Client: A tryptophan on a target helix lies against my binder's first helix. The target is peptidoglycan recognition protein 9 from Deltocephalinae leafhoppers: MEPEDAHELAEDVDLITREEWGAVEPRDAKIIKLPAFHVIFTYCTDAELRKWPLCKTQEECSKTMQDMQKYYMEEENIRDIPYNFVVGGDGRMYEGRGWYLRPAKNKNWTCIYGTSIEIAYMGDHHAKRPHKKMWRAAWDFIVFAVMNNLLARDYEFIENYDQERLDAIQRTKPWYKQYYHYMGV

My starting minibinder is: MSTKKEKKEKKEIRKILKFFIKLKKKVLDELIEEYYSVPSKNSLKSYLIAQQIGKTTDFIIELLKEYKKNA

Structure prediction before any mutation:
């Protein structure tokens, strides 16, 4: 099989592992029950944007991952970098907490974080779309995940900062409406 | 056991599947681009695009499974 075909065919994923970018071990862990059923897309906070500009190479993005992890563990006193995976400005996927550990707790998604993978795009994308190579990397990774039973075939994807999207899902999916109402969100 | 004829047929099937996978990935790219273009306040439109993304992804996955059967 051609290398290009393997990537295109979702048999191989360009994932920069925790070891490759120089992660330290997390302080604690809570597991996800696989396959995951939700993908939560998250964008950098204002604080993150002030600290970490959009990285453009594997070396820059690896450094950013190290700096983000250190910041979250030391300044925010959380167990690890908050995301399962991070998309760098170089179009590569970086392993955060990975497939097996829950993302950082989020009050909006408390009821689903045990079944969710959170993917963060580096850079400010609140009102703007990610660059094409970045969202292509994320969506190729999702196809790979479904092919490998890491993500349920009927998964749902959700924007972490898009309350209108969440409300629309609630209005059009009765089970989501019951679930969301039950959890007080 | 594969014969020479069977191997040639599988190669042709893989070419056809590869073409359709590329075509459907192009459709998927267009849907995702449209999804990111929708303002957040138009949530119903983004939901409908998300449904189309899901259907297109399902189709790509089926094509990939068929490709692997003919590898």
């Amino acid at each position: 099989m051609e290398p290009e075909d393997a990537h295109e065919l979702a048999e191989d994923v360009d994932l920069i592992t925790r070891e490759e970018w120089g992660a330290v071990e997390p302080r604690d862990a809570k597991i996800i029950k696989l396959p995951a059923f939700h993908v939560i897309f998250t964008y950098c906070t204002d604080a993150e944007l002030r600290k970490w500009p959009l990285c453009k190479t594997q070396e820059e993005c690896s450094k950013t991952m190290q700096d983000m992890q250190k910041y979250y563990m030391e300044e925010e006193n959380i167990r690890d970098i908050p995301y399962n995976f991070v998309v760098g400005g170089d179009g590569r996927m970086y392993e955060g907490r990975g497939w097996y550990l829950r993302p950082a707790k989020n009050k909006n998604w408390t009821c689903i974080y045990g079944t969710s993978i959170e993917i963060a795009y580096m850079g400010d994308h609140h009102a703007k779309r990610p660059h094409k190579k970045m969202w292509r990397a994320a969506w190729d990774f999702i196809v790979f995940a479904v092919m490998n039973n890491l993500l349920a075939r009927d998964y749902e994807f959700i924007e972490n900062y898009d309350q209108e999207r969440l409300d629309a899902i609630q209005r059009t999916k009765p089970w989501y409406k019951q679930y969301y109402h039950y959890m007080g969100v | 056991m594969s014969t020479k004829k069977e191997k040639k047929e599988k190669k042709e099937i893989r070419k056809i599947l590869k073409f359709f996978i590329k075509l459907k990935k192009k459709v998927l790219d267009e849907l995702i681009e449209e999804y990111y273009s929708v303002p957040s306040k138009n949530s119903l439109k983004s939901y409908l695009i998300a449904q189309q993304i899901g259907k297109t992804t399902d189709f790509i996955i089926e094509l990939l499974k068929e490709y692997k059967k003919n590898a």

Consultant: That is the target's Trp135. All structures and binding effects here are computed predictions, with no experimental measurements behind them. We compare each candidate with the template, the best design so far.

Client: Binder Lys25 rests against target Glu8 and hydrogen-bonds to its backbone. True or false: Lys25Val is predicted to bind less tightly.

Consultant: True, and its placement becomes uncertain. Valine lacks the reach and amino group that probably make that bond.

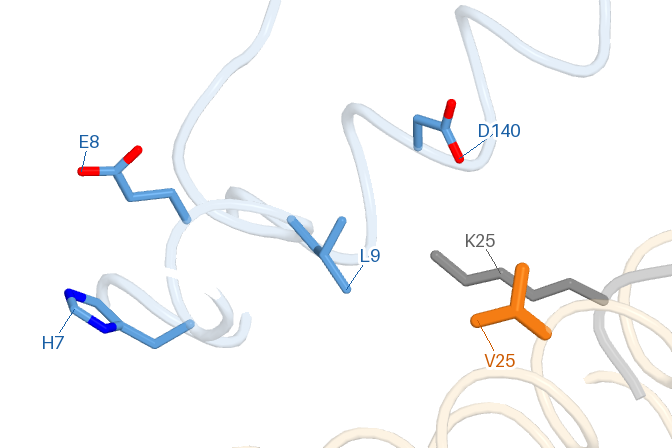
Lys25Val beside target Glu8 and Asp140, with the old side chain gray, the new one orange and target residues blue. The close-ups each come from a single predicted structure, whose polar contacts are dashed; the description keeps to bonds found in a majority of the models.

Client: Binder Ser43, in the loop, has no consistent partner. Is Ser43Asn likely to gain or lose affinity?

Consultant: Likely neither. Asparagine only grazes target Arg165, apparently too little to matter.

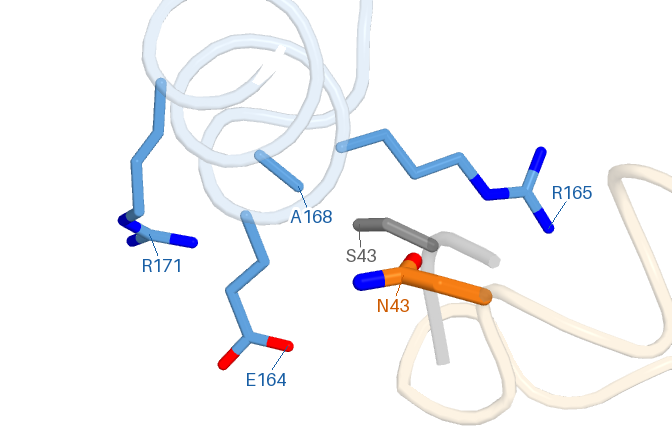
Ser43Asn near target Glu164 and Arg165.

Client: Binder Tyr67 lies on target Leu9. How would you characterise Tyr67Ala?

Consultant: Unfavourable: predicted binding suffers, with no reliable pose. A methyl group probably cannot cover that leucine as a ring does.

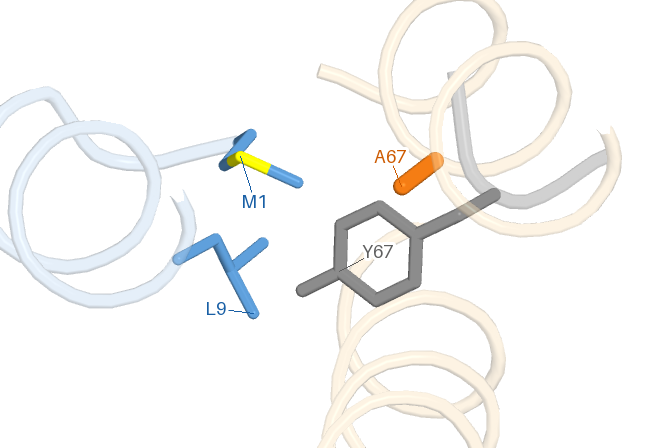
Tyr67Ala with target Met1 and Leu9.

Client: Binder Leu64 contacts target Leu9 and Met147. What happens to binding with Leu64Ala?

Consultant: It likely goes down, and the docking is doubtful. Lost hydrophobic contact may matter in this template, though that need not hold in other surroundings.

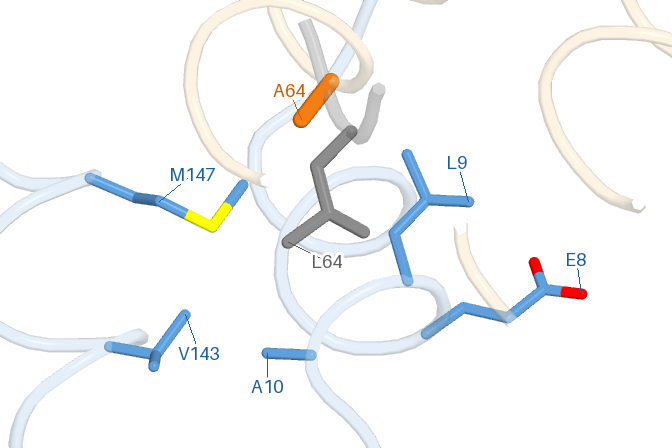
Leu64Ala among target Leu9, Val143 and Met147.

Client: Take Lys25Met, Tyr35Ile and Leu44Phe together. Lys25 holds target Glu8, Tyr35 contacts target Phe157 and hydrogen-bonds to Glu159, and Leu44 has no regular contact. Does binding survive intact?

Consultant: No, it is predicted to weaken, without a dependable pose. Two hydrogen-bonding groups disappear, but no single mutation can be blamed.

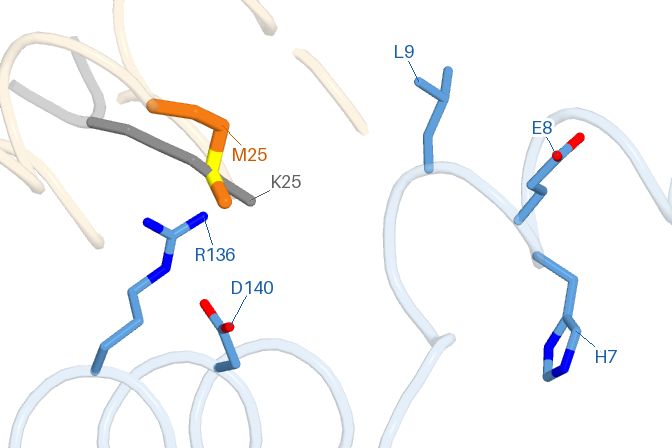
Lys25Met near target Glu8 and Asp140.

Client: Is Lys25Asp, replacing that same partner of target Glu8, expected to increase affinity?

Consultant: No; a decrease is expected, and the arrangement is unresolved. Like valine, aspartate cannot donate lysine's hydrogen bond, and it may also repel the nearby acids.

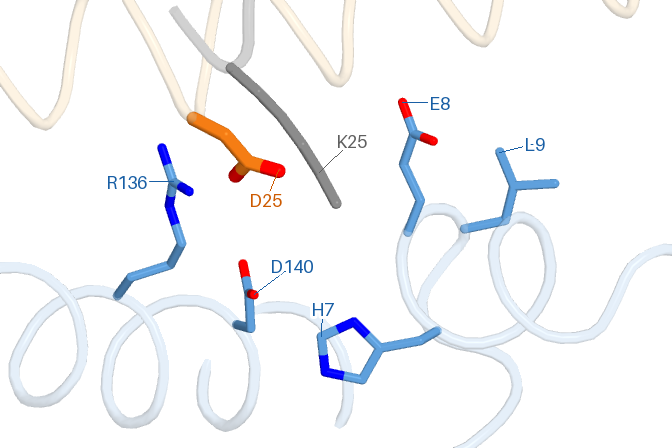
Lys25Asp laid onto the template's pose, near target Glu8 and Asp140.

Client: Binder Ile61 sits on target Val146 and Met147. True or false: Ile61Leu binds less tightly.

Consultant: True, by prediction, with no trustworthy placement. Both residues are hydrophobic, so the position of the branch may matter.

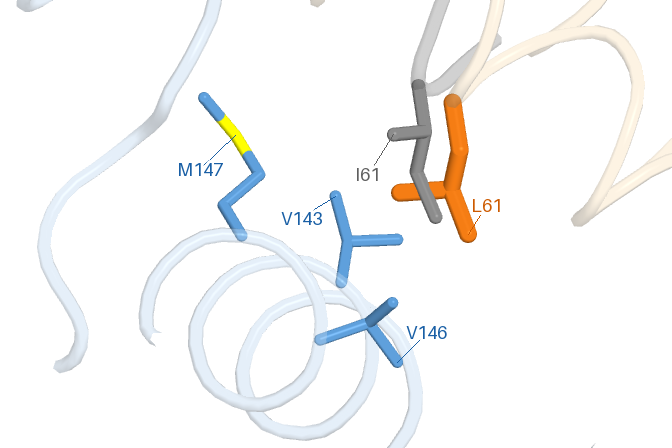
Ile61Leu facing target Val143, Val146 and Met147.

Client: Back to binder Tyr67, over target Leu9. Would Tyr67Phe gain or lose affinity?

Consultant: It is likely to gain, and it becomes the template. Phenylalanine keeps Leu9 and adds target Met1, while binder Lys22 gains a salt bridge with target Glu8. Considering the alanine result, this spot seems to want the ring without the polar hydroxyl.

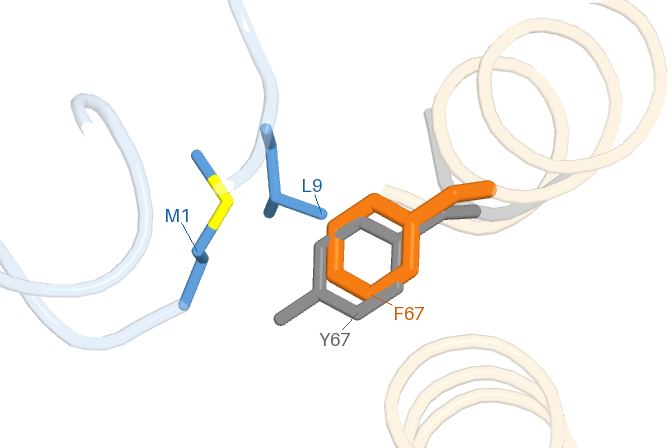
Tyr67Phe beside target Met1 and Leu9.

Client: Binder Ser37 just brushes target Arg129. Characterise the effect of Ser37Asp.

Consultant: Unfavourable in the prediction, and the pose is unclear. An acid near arginine sounds attractive, and the contacts do not explain the loss.

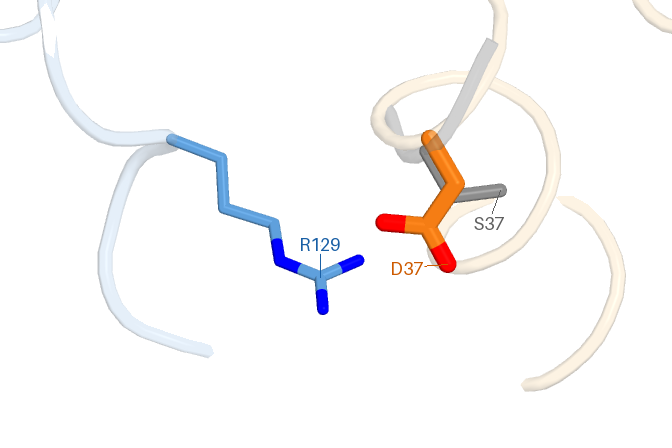
Ser37Asp overlaid on the template's pose, with target Arg129.

Client: Binder Glu62 leans on target Arg153 and forms a salt bridge with it. What happens with Glu62Asp?

Consultant: Binding likely goes up, so this is the new template. The bridge persists, and binder Thr57 and Ile61 gain target Trp139 and Val143 respectively, although the Lys22 bridge goes. The shorter acid may let the second helix settle closer.

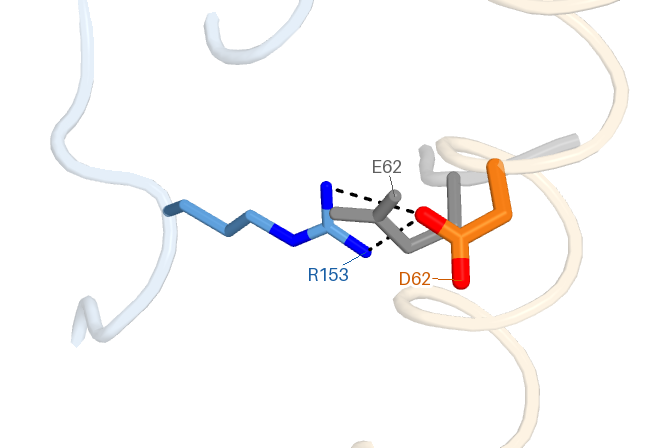
Glu62Asp opposite target Arg153.

Client: Binder Asp29 touches target Trp135 and pairs with Arg136. Does binding survive Asp29Ser intact?

Consultant: No, predicted binding weakens greatly. Serine keeps Trp135 but loses the salt bridge, and binder Thr57 leaves target Trp139. The charge pair probably anchors the first helix.

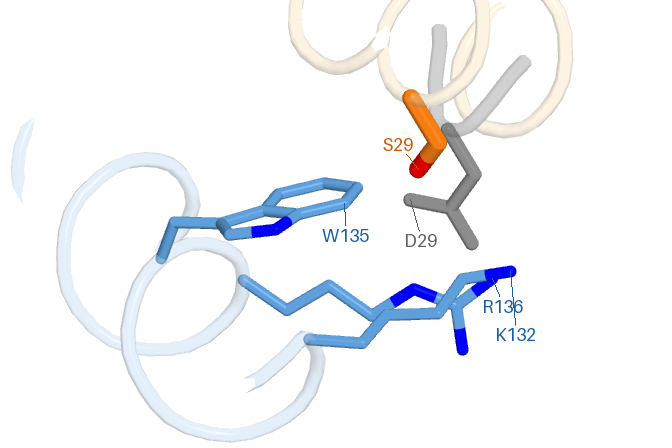
Asp29Ser with target Trp135 and Arg136.

Client: Ala71, the binder's last residue, has no lasting contact. Is Ala71Arg expected to increase affinity?

Consultant: No; little change is expected. Arginine pairs with target Glu11, but binder Lys25 loses a bridge to target Asp140, perhaps cancelling the benefit. The template stays.

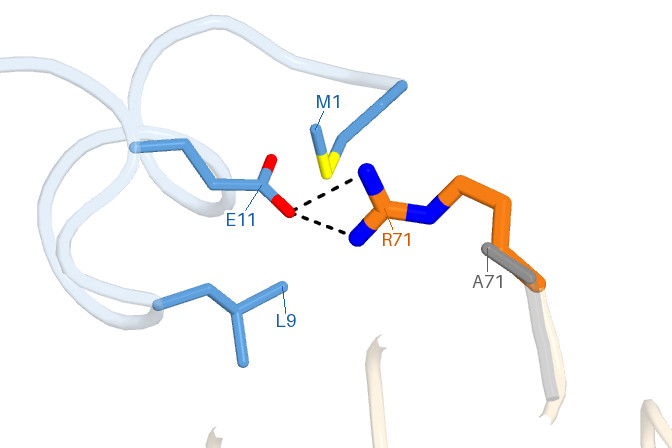
Ala71Arg near target Leu9 and Glu11.

Client: Binder Lys68 rests on target Met147. True or false: Lys68Arg binds less tightly.

Consultant: False; modelled binding is roughly equal, so we keep lysine. Arginine adds a bridge to target Glu11 and hydrogen bonds to the backbone of Ala10 and Met147. Such bonds may only replace ones made with water.

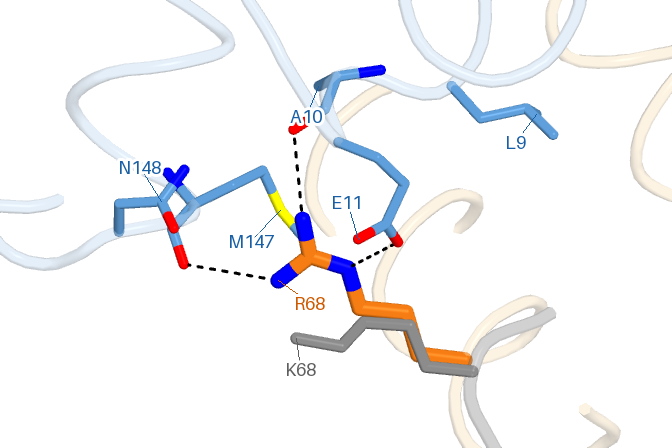
Lys68Arg among target Ala10, Glu11 and Met147.

Client: Now Tyr47Arg, Asp62Asn and Leu64Met together. Tyr47 has no stable partner, Asp62 pairs with target Arg153, and Leu64 contacts target Leu9 and Met147. Gain or loss?

Consultant: Likely neither; affinity probably holds, and the template stands. The binder shifts, and Met64 additionally reaches target Ala10 and Val143. However, Asn62 keeps only a hydrogen bond to Arg153, and Arg47 approaches the target's like-charged Arg165. These effects may offset each other.

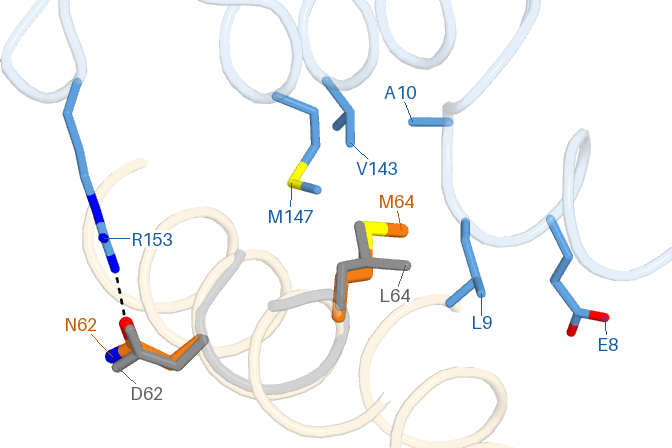
Leu64Met and Asp62Asn with target Leu9, Val143, Met147 and Arg153.

Client: Binder Ile32 nestles against target Trp135 and Trp139. How would you characterise Ile32Ser?

Consultant: Unfavourable: computed binding suffers. Serine still touches Trp135 and hydrogen-bonds to Trp139, but that seems a poor exchange for hydrophobic bulk against two rings.

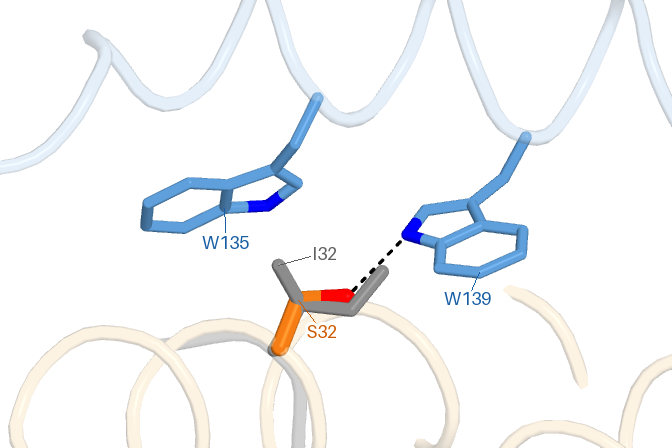
Ile32Ser beside target Trp135 and Trp139.

Client: Consider Tyr36Phe, Ala50Val and Leu64Ala. On the target, Tyr36 contacts Arg129, Pro130 and Trp135, Ala50 touches Phe157, and Leu64 meets Leu9 and Met147. What happens to binding?

Consultant: It likely goes up substantially, and all three carry forward. The binder repositions: Phe36 adds target His131 and Lys132, Val50 adds Trp135 and Glu159, and Ala64 retains both partners. Binder Ile32 trades target Trp139 for Lys132 and Arg136. Leu64Ala alone was unfavourable in the starting design, so the new pose may accommodate it, or the other mutations may outweigh its cost. None earns individual credit.

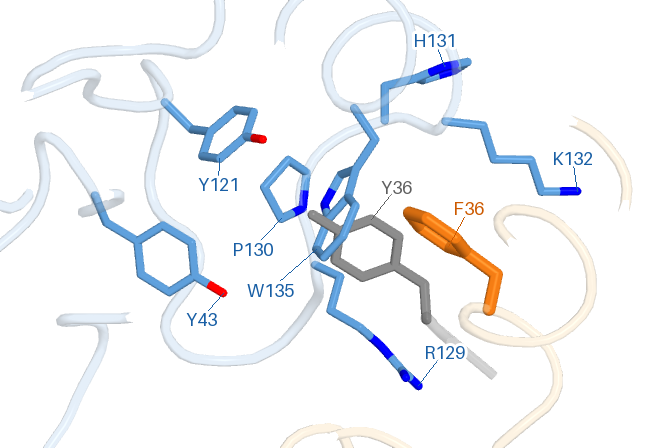
Tyr36Phe among target Arg129, Pro130, His131, Lys132 and Trp135.

Client: Which design is best overall?

Consultant: That one, carrying Tyr36Phe, Ala50Val, Glu62Asp, Leu64Ala and Tyr67Phe. Its interface is confidently modelled, and it is predicted to bind far better than the start: MSTKKEKKEKKEIRKILKFFIKLKKKVLDELIEEYFSVPSKNSLKSYLIVQQIGKTTDFIIDLAKEFKKNA

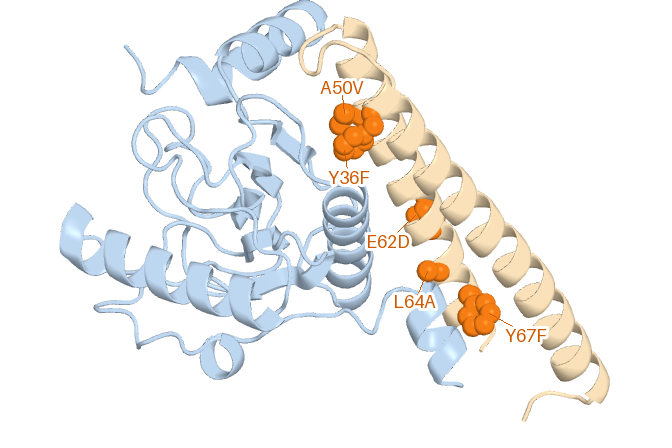
The final complex, with the target pale blue, the binder pale orange and side chains that differ from the start as orange spheres.

Client: What does this target want from a binder?

Consultant: The predictions favour hydrophobic side chains along its two tryptophans and neighbouring nonpolar surface. Binder Ile32, Phe36 and Val50 surround target Trp135, with the last two supported only as part of a combination. Binder Ile53 and Thr57 cover target Trp139, Ile61 fits Val143 and Val146, and Phe67 covers Leu9. The best size at binder position 64 appears to depend on context.

They also favour specific polar partners: binder Asp29 for target Arg136, a short acid at 62 for Arg153, and Lys25 for the backbone of Glu8.

They disfavour serine at binder positions 29 or 32, valine or aspartate at 25, aspartate at 37, leucine at 61 and alanine at 67. Extra polar contacts from positions 43, 68 and 71 bring no clear predicted gain.